# Designing a minibinder for a xylose isomerase-like TIM barrel protein

The target is a xylose isomerase-like TIM barrel domain-containing protein from Bacillota.

Target sequence: MLARDIRLAHRLGFTVMRTKMPVITDDLAPVKNWREIIKMALPLAEKLGIKMCPEIHTPTNLKGQMVADFVDFIKETGTKNFGLNIDFSVFRTEFGENEYKDPHYTANVPEDLIPLLPYIYCCHAKFIHMSDDFEETTIPYKEIIQVLKDHNWDGYLLSEYEGADKYDPGYEVGQTLRKQHIMLKNYIGD

Starting binder: KIRIAIFLKDKDGDLEVAVPKDDDSSKVYFEVEDDAGDFDASEELLKKAKKLLKEAKEFLKEEE

A model of the two together, with the target as the first chain:
């Protein structure tokens, strides 16, 4: 499975590939043998220039043991082909009733990124709406991007719309994405 | 430096890709859903990926 996906990503010209299922279960716990699974894939990923990463999304605790164990593996192996993908949903400031009931949920703040920044290959800049003032109010984008700037993080923000209307017939990604890109550029500041 | 890529999903949910907003010479992020042609579906996945990449390119072509 990983070998096929690594070769396919390479053939298509991608540099980063999500490897969530081999390392994170559906209930957001580590897969028992994830270290062996990744170790077996590292030689091919290194040969083909593919960076593997789990997607870390809400309700994952950025200061929790699972994320710490991923970082420990990267430090122990010295690999440059396994790292992190942080979905900004981990910082969402609005909580549904179910998020409060998750025993693993912890409020993450943008500063929680700081010790992880050396290991983050890319981030999902997820959003569910854009206001007329070009703001996404459920995620503290200004503060997150300021942390990335202050620490000279080098990487990509993956612009990803997740609003409820994305499932509507005739869903169009266009203008909503452009609004978000304007917001992101304003905070990045060039 | 912080850069933006657009993220798109194919309508079947088998693939997700992200491509740079300002540079189409490299592609950033690739994701295959776990049950998307487990054995030898590489040709079908290639077709879907090329379609998604074409859609991303069309979105990024807007100049005016």
């Amino acid at each position: 499975m990983l070998a096929r996906d690594i070769r396919l990503a390479h053939r298509l010209g991608f540099t980063v590939m999500r490897t969530k299922m081999p390392v994170i279960t559906d209930d957001l716990a580590p897969v028992k043998n994830w270290r062996e699974i990744i170790k077996m894939a590292l030689p091919l990923a290194e040969k083909l220039g593919i960076k593997m990463c789990p997607e870390i999304h809400t309700p994952t605790n950025l200061k929790g043991q699972m994320v710490a164990d991923f970082v420990d593996f990267i430090k122990e192996t010295g690999t440059k082909n396994f790292g992190l993908n942080i979905d900004f949903s981990v910082f969402r400031t609005e909580f549904g009733e179910n998020e409060y009931k998750d025993p693993h949920y912890t409020a993450n703040v943008p500063e929680d990124l700081i010790p992880l920044l050396p290991y983050i290959y890319c981030c999902h800049a997820k959003f569910i709406h854009m206001s007329d003032d070009f703001e996404e109010t459920t995620i503290p984008y200004k503060e997150i991007i300021q942390v990335l700037k202050d620490h000279n993080w080098d990487g990509y923000l993956l612009s990803e719309y997740e609003g409820a209307d994305k499932y509507d017939p005739g869903y169009e990604v266009g203008q909503t994405l452009r609004k978000q890109h304007i917001m992101l550029k304003n905070y990045i500041g060039d | 430096k912080i850069r933006i890529a657009i993220f798109l999903k194919d309508k079947d949910g088998d693939l997700e890709v992200a491509v740079p907003k300002d540079d189409d010479s490299s592609k950033v992020y690739f994701e295959v859903e776990d049950d998307a042609g487990d054995f030898d579906a590489s040709e079908e996945l290639l077709k879907k990926a090329k379609k998604l990449l074409k859609e991303a390119k069309e979105f990024l072509k807007e100049e005016e």

Every structure and binding outcome here is computed rather than measured.

## K27->D, V28->D, Y29->D and V32->A

Are these binder substitutions worth making?

Probably not; binding is predicted to fall sharply. Binder K27 and V28 originally form backbone hydrogen bonds with target T15 and V16, while Y29 lies against target H124 and L158. The pose shifts, and all four positions lose steady contact. Consecutive aspartates, which are poor strand formers, may disrupt the pairing.

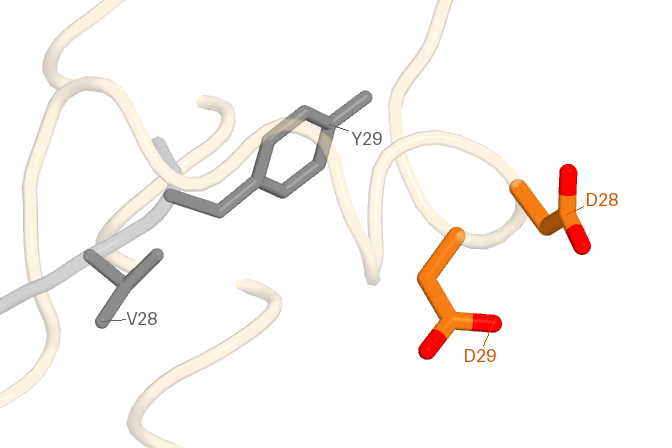
Binder Y29->D and V28->D, with the old binder overlaid on the new pose, old side chains gray, new ones orange, and no target residue (otherwise blue) near enough to draw. Each close-up shows one of several predicted models, with close polar atoms joined by dashes; the text goes by what most predictions agree on, which may be fewer bonds.

## R3->K, K27->D and V28->E

How does this candidate alter recognition of the target?

Predicted recognition worsens greatly. Binder R3 originally forms a salt bridge with target D154, but the candidate has no reliable pose in which to trace contacts. Acids at binder positions 27 and 28, shared with the previous candidate, are plausible culprits.

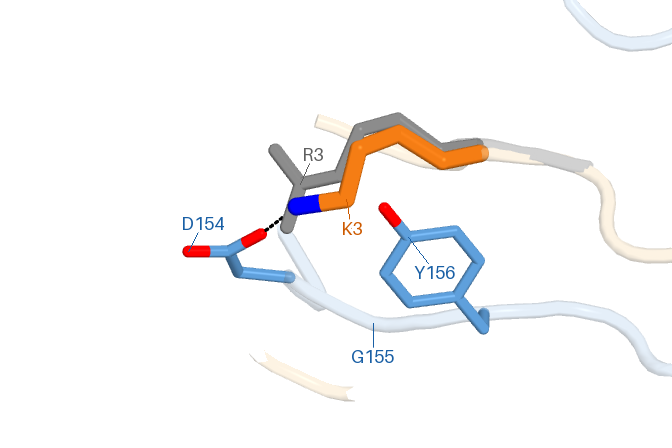
Binder R3->K with target D154, G155 and Y156.

## F7->Y, V17->I, E31->S and E63->L

What do these substitutions do to the interaction?

They tighten it in the prediction, and this candidate becomes the current lead. Binder Y7 and I17 preserve their predecessors' contacts. S31 trades a salt bridge with target R18 for a hydrogen bond and removes a negative charge near target E55. In the binder's last helix, L63 settles against target G174 and L177, where glutamate made no lasting contact. Less repulsion and more hydrophobic burial may both contribute.

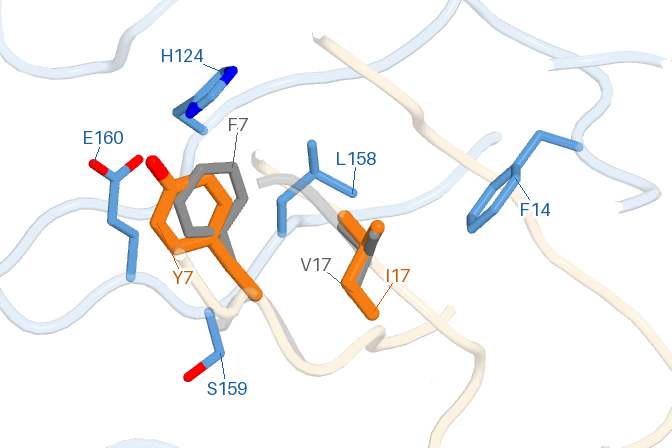
Binder F7->Y and V17->I with target F14, H124, L158, S159 and E160.

## S42->E, A49->G and L53->I

Would these substitutions help or hurt?

They are predicted to help, and all three carry forward into the current lead. Binder S42 only grazes the target helix, whereas E42 lies along target R4, R7 and L8 and forms salt bridges with R7 and R11. A long acidic side chain plausibly suits this arginine-rich surface. Binder G49 largely withdraws from target L12, while I53 reaches it and keeps contact with F14. No substitution can take sole credit.

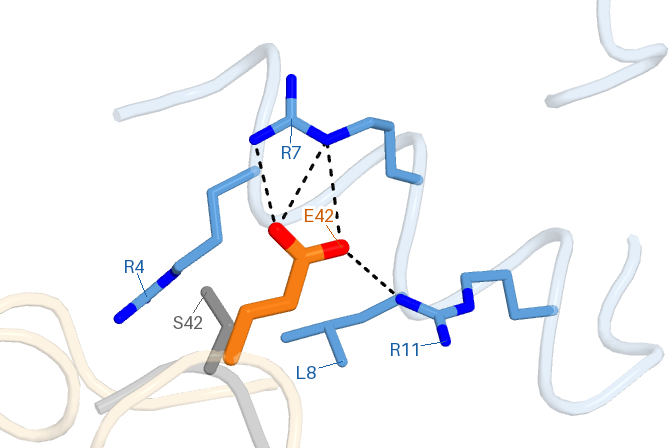
Binder S42->E with target R4, R7, L8 and R11.

## P20->L, V32->W, G37->D and E43->R

Is this combination worth adopting?

Probably not, as weaker binding is expected. Binder L20 still meets target Y156, W32 adds contact with target R4, and D37 brushes that same arginine. However, R43 loses the glutamate's salt bridge to target R11. Reversing the charge beside a positive surface may outweigh the added contacts.

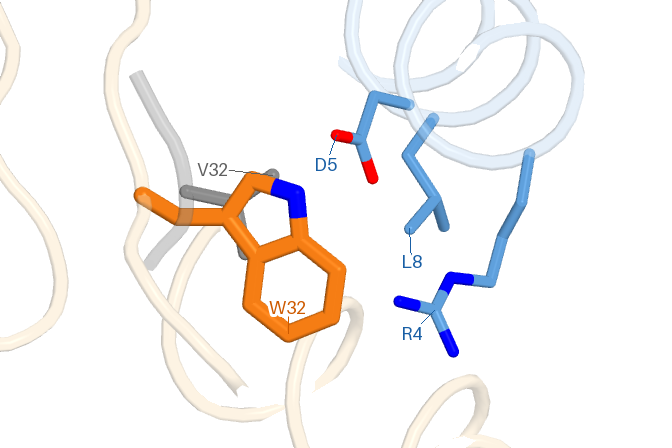
Binder V32->W with target R4, D5 and L8.

## K1->S, R3->K and K21->A

How does recognition respond to these substitutions?

Modelled recognition is essentially unchanged, so the current lead stays. Binder S1 keeps the backbone bonds to target D154 and G155, and K3 retains the positive charge that pairs with D154. Binder A21 removes a like charge near target K185, without evident benefit.

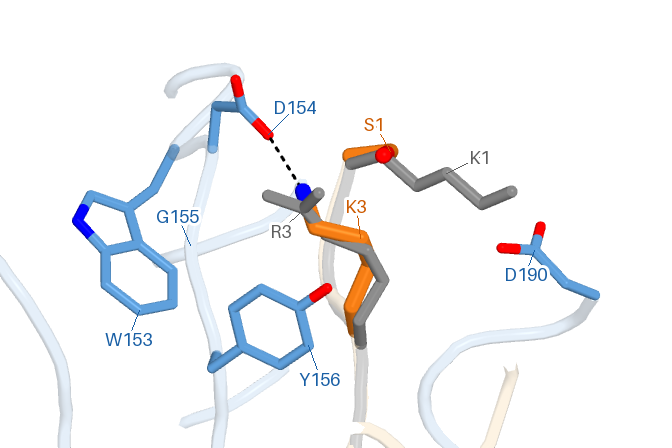
Binder R3->K and K1->S with target W153, D154, G155, Y156 and D190.

## K1->S, R3->K and Y29->E

What happens to the interaction with this set?

Nothing notable; the interaction is predicted to hold. Binder S1 and K3 again preserve their contacts. E29 fits against target R18, H124 and L158 as tyrosine does, and adds hydrogen bonds to N85 and H124. This partly polar site apparently accepts a long acid in place of a ring.

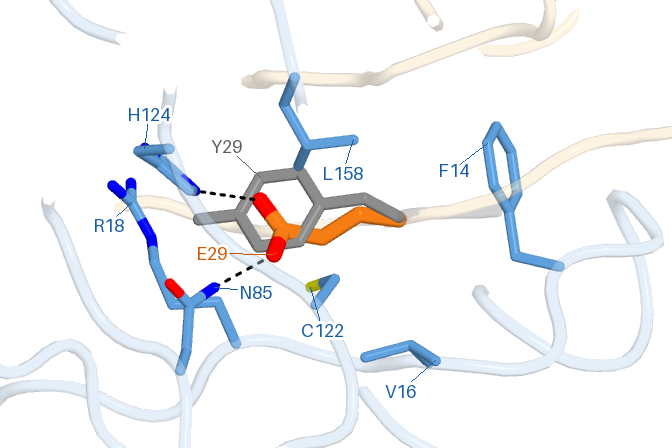
Binder Y29->E with target F14, V16, R18, N85, C122, H124 and L158.

## I17->F, V28->I, A36->E and E42->Y

Would this candidate help or hurt binding?

Hurt, according to the prediction. Binder F17 still touches target F14, I28 gains backbone bonds to target T15 and V16, and E36 loses a faint contact with target R4. Binder Y42 hydrogen-bonds to target R11 but cannot replace the salt bridges, and binder E43 loses its own as well. Poorer charge pairing may contribute.

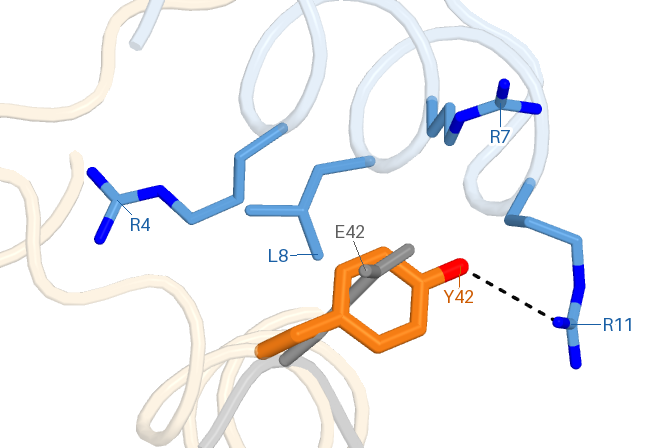
Binder E42->Y with target R4, R7, L8 and R11.

## K1->S, Y29->E and A36->D

Are these substitutions worthwhile?

Not for binding; little change is expected. Binder S1 maintains the backbone pairing, and E29 again hydrogen-bonds to target N85 and H124. Binder position 36 merely swaps a glancing contact with target R4 for one with M1, suggesting that it is peripheral.

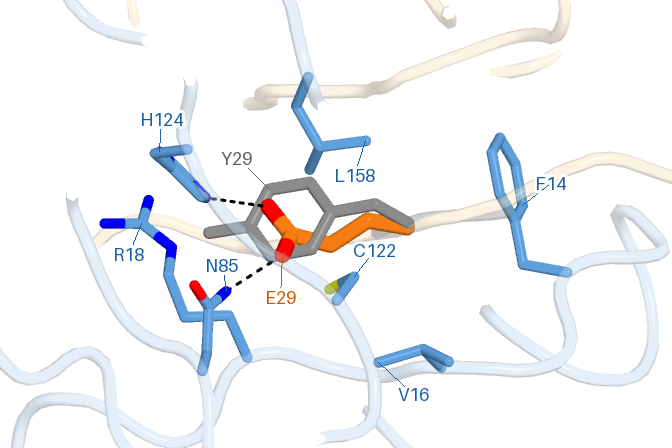
Binder Y29->E with target F14, V16, R18, N85, C122, H124 and L158.

## Y7->F, S31->V, E42->S and I53->F

How do these substitutions affect recognition?

Recognition is predicted to become much worse. Binder F7 keeps the tyrosine's contacts, but V31 cannot hydrogen-bond to target R18 through its side chain. Binder S42 gives up the salt bridges to target R7 and R11, and F53 loses hold of target L12 and F14. These polar and hydrophobic losses probably add up.

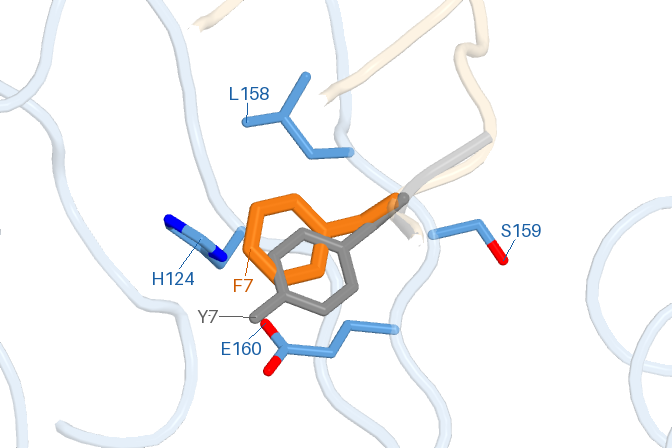
Binder Y7->F with target H124, L158, S159 and E160.

## P20->L, K21->P, F30->M and E42->H

What does this combination do to the interaction?

The computed interaction stays about the same. Binder L20 remains against target Y156, and P21 removes the like charge near target K185. Binder M30 keeps the phenylalanine's backbone pairing and hydrophobic contacts, except with target L12. Binder H42 loses the salt bridges, so they are not indispensable in every setting. The contacts do not make clear what compensates.

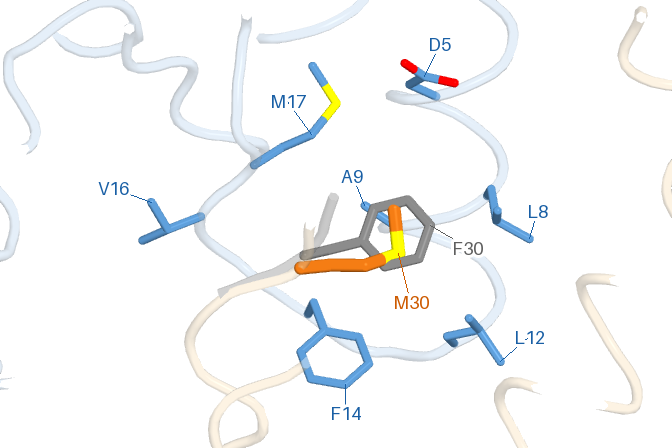
Binder F30->M with target D5, L8, A9, L12, F14, V16 and M17.

## K1->S, R3->K and A36->D

Would these changes help or hurt?

Neither, really, in the prediction. Binder S1 and K3 keep the strand paired, K3 still bridges to target D154, and D36 gives up only a fleeting touch on target R4. The repeated tolerance of K3 suggests it was not behind the second candidate's large decline.

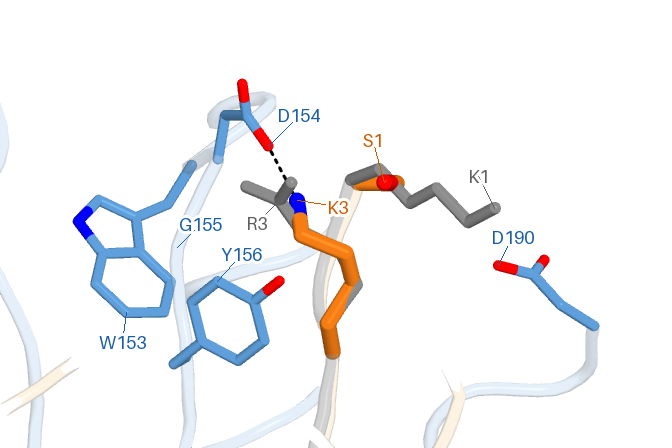
Binder R3->K and K1->S with target W153, D154, G155, Y156 and D190.

## A5->S, A36->S, L46->F and F59->W

Is this candidate worth taking forward?

Not for binding, which is predicted to stay level. Binder S5 loses contact with target Y156 but keeps its backbone bonds to L157 and S159, while S36 remains marginal. Binder F46 keeps target R11 and L12 but loses L8, and W59 trades target L177 for G174. The larger rings seem to redistribute contact without improving it.

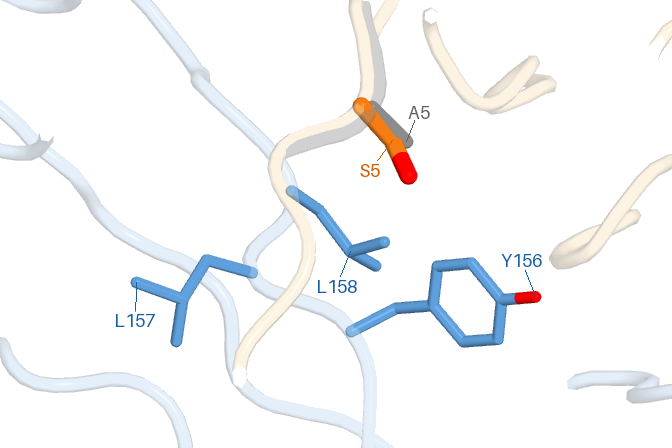
Binder A5->S with target Y156, L157 and L158.

## K1->V, A18->G and E43->D

How is recognition altered here?

Predicted recognition barely changes. Binder V1 adds a backbone bond to target W153, while G18 mostly loses contact with target L158. Binder D43 retains the salt bridge to target R11, so either acid appears to serve at this position.

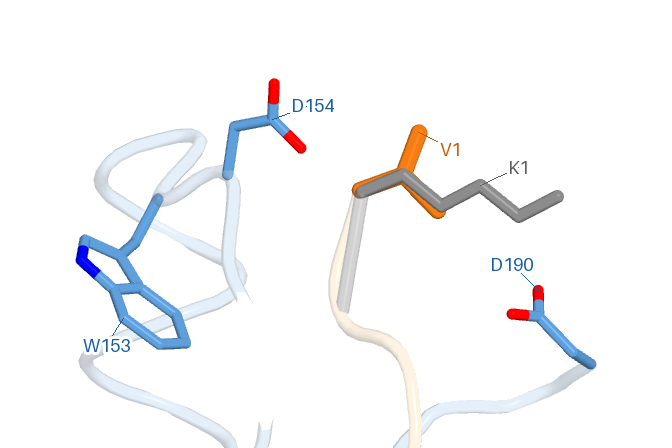
Binder K1->V with target W153, D154 and D190.

## A18->M, E42->D and E62->N

What effect does this set have on the interaction?

It loosens the modelled interaction. Binder M18 adds target H124 to its contact with L158, and N62 preserves a backbone hydrogen bond with target R178. Binder D42, though still negative, no longer engages the target steadily. Aspartate may be too short to reach the arginines from here, although the other substitutions could share responsibility.

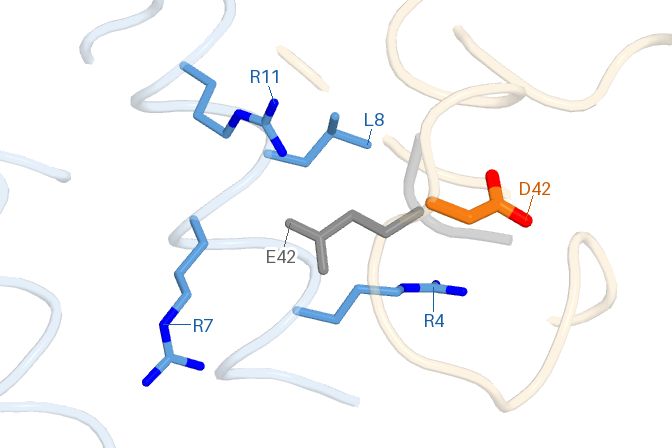
Binder E42->D with target R4, R7, L8 and R11.

## What the predictions favor

The fourth candidate is best overall, with a confidently modelled interface and far better predicted binding than the start. It carries F7->Y, V17->I, E31->S, E63->L, S42->E, A49->G and L53->I.

Final binder: KIRIAIYLKDKDGDLEIAVPKDDDSSKVYFSVEDDAGDFDAEEELLKKGKKLIKEAKEFLKELE

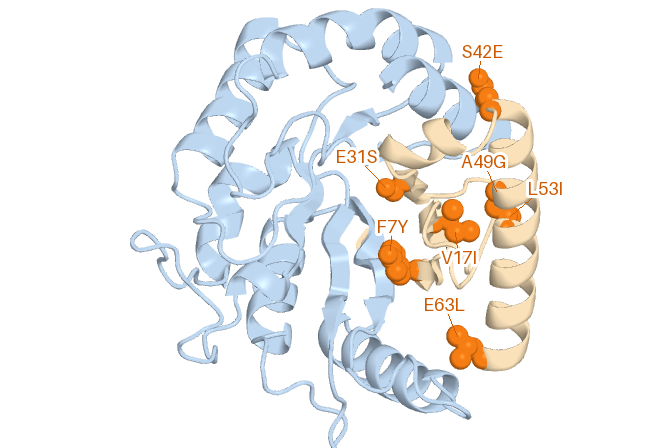
The final complex, with the target pale blue, the binder pale orange and side chains that differ from the start as orange spheres.

The predictions favor a binder that pairs with two target strands: binder positions 1 to 7 along target D154 to S159, and positions 27 to 30 along target G13 to R18. Binder position 1 is permissive, position 3 suits arginine or lysine, and position 29 accepts tyrosine or glutamate.

Hydrophobic side chains at binder positions 30, 46 and 53 cover the target patch around L8, L12 and F14. Those at 2, 4, 59 and 63 meet target helices, including L148, L177 and L184. The target's arginines appear to favor serine at binder position 31, glutamate at 42 and either acid at 43.

Since substitutions always come in groups, the cautions are inferences. The predictions argue most strongly against acids at binder positions 27 and 28 together, and against losing the polar contacts at 31 and 42 along with the hydrophobic contact at 53. They also discourage arginine at 43 and aspartate or tyrosine at 42.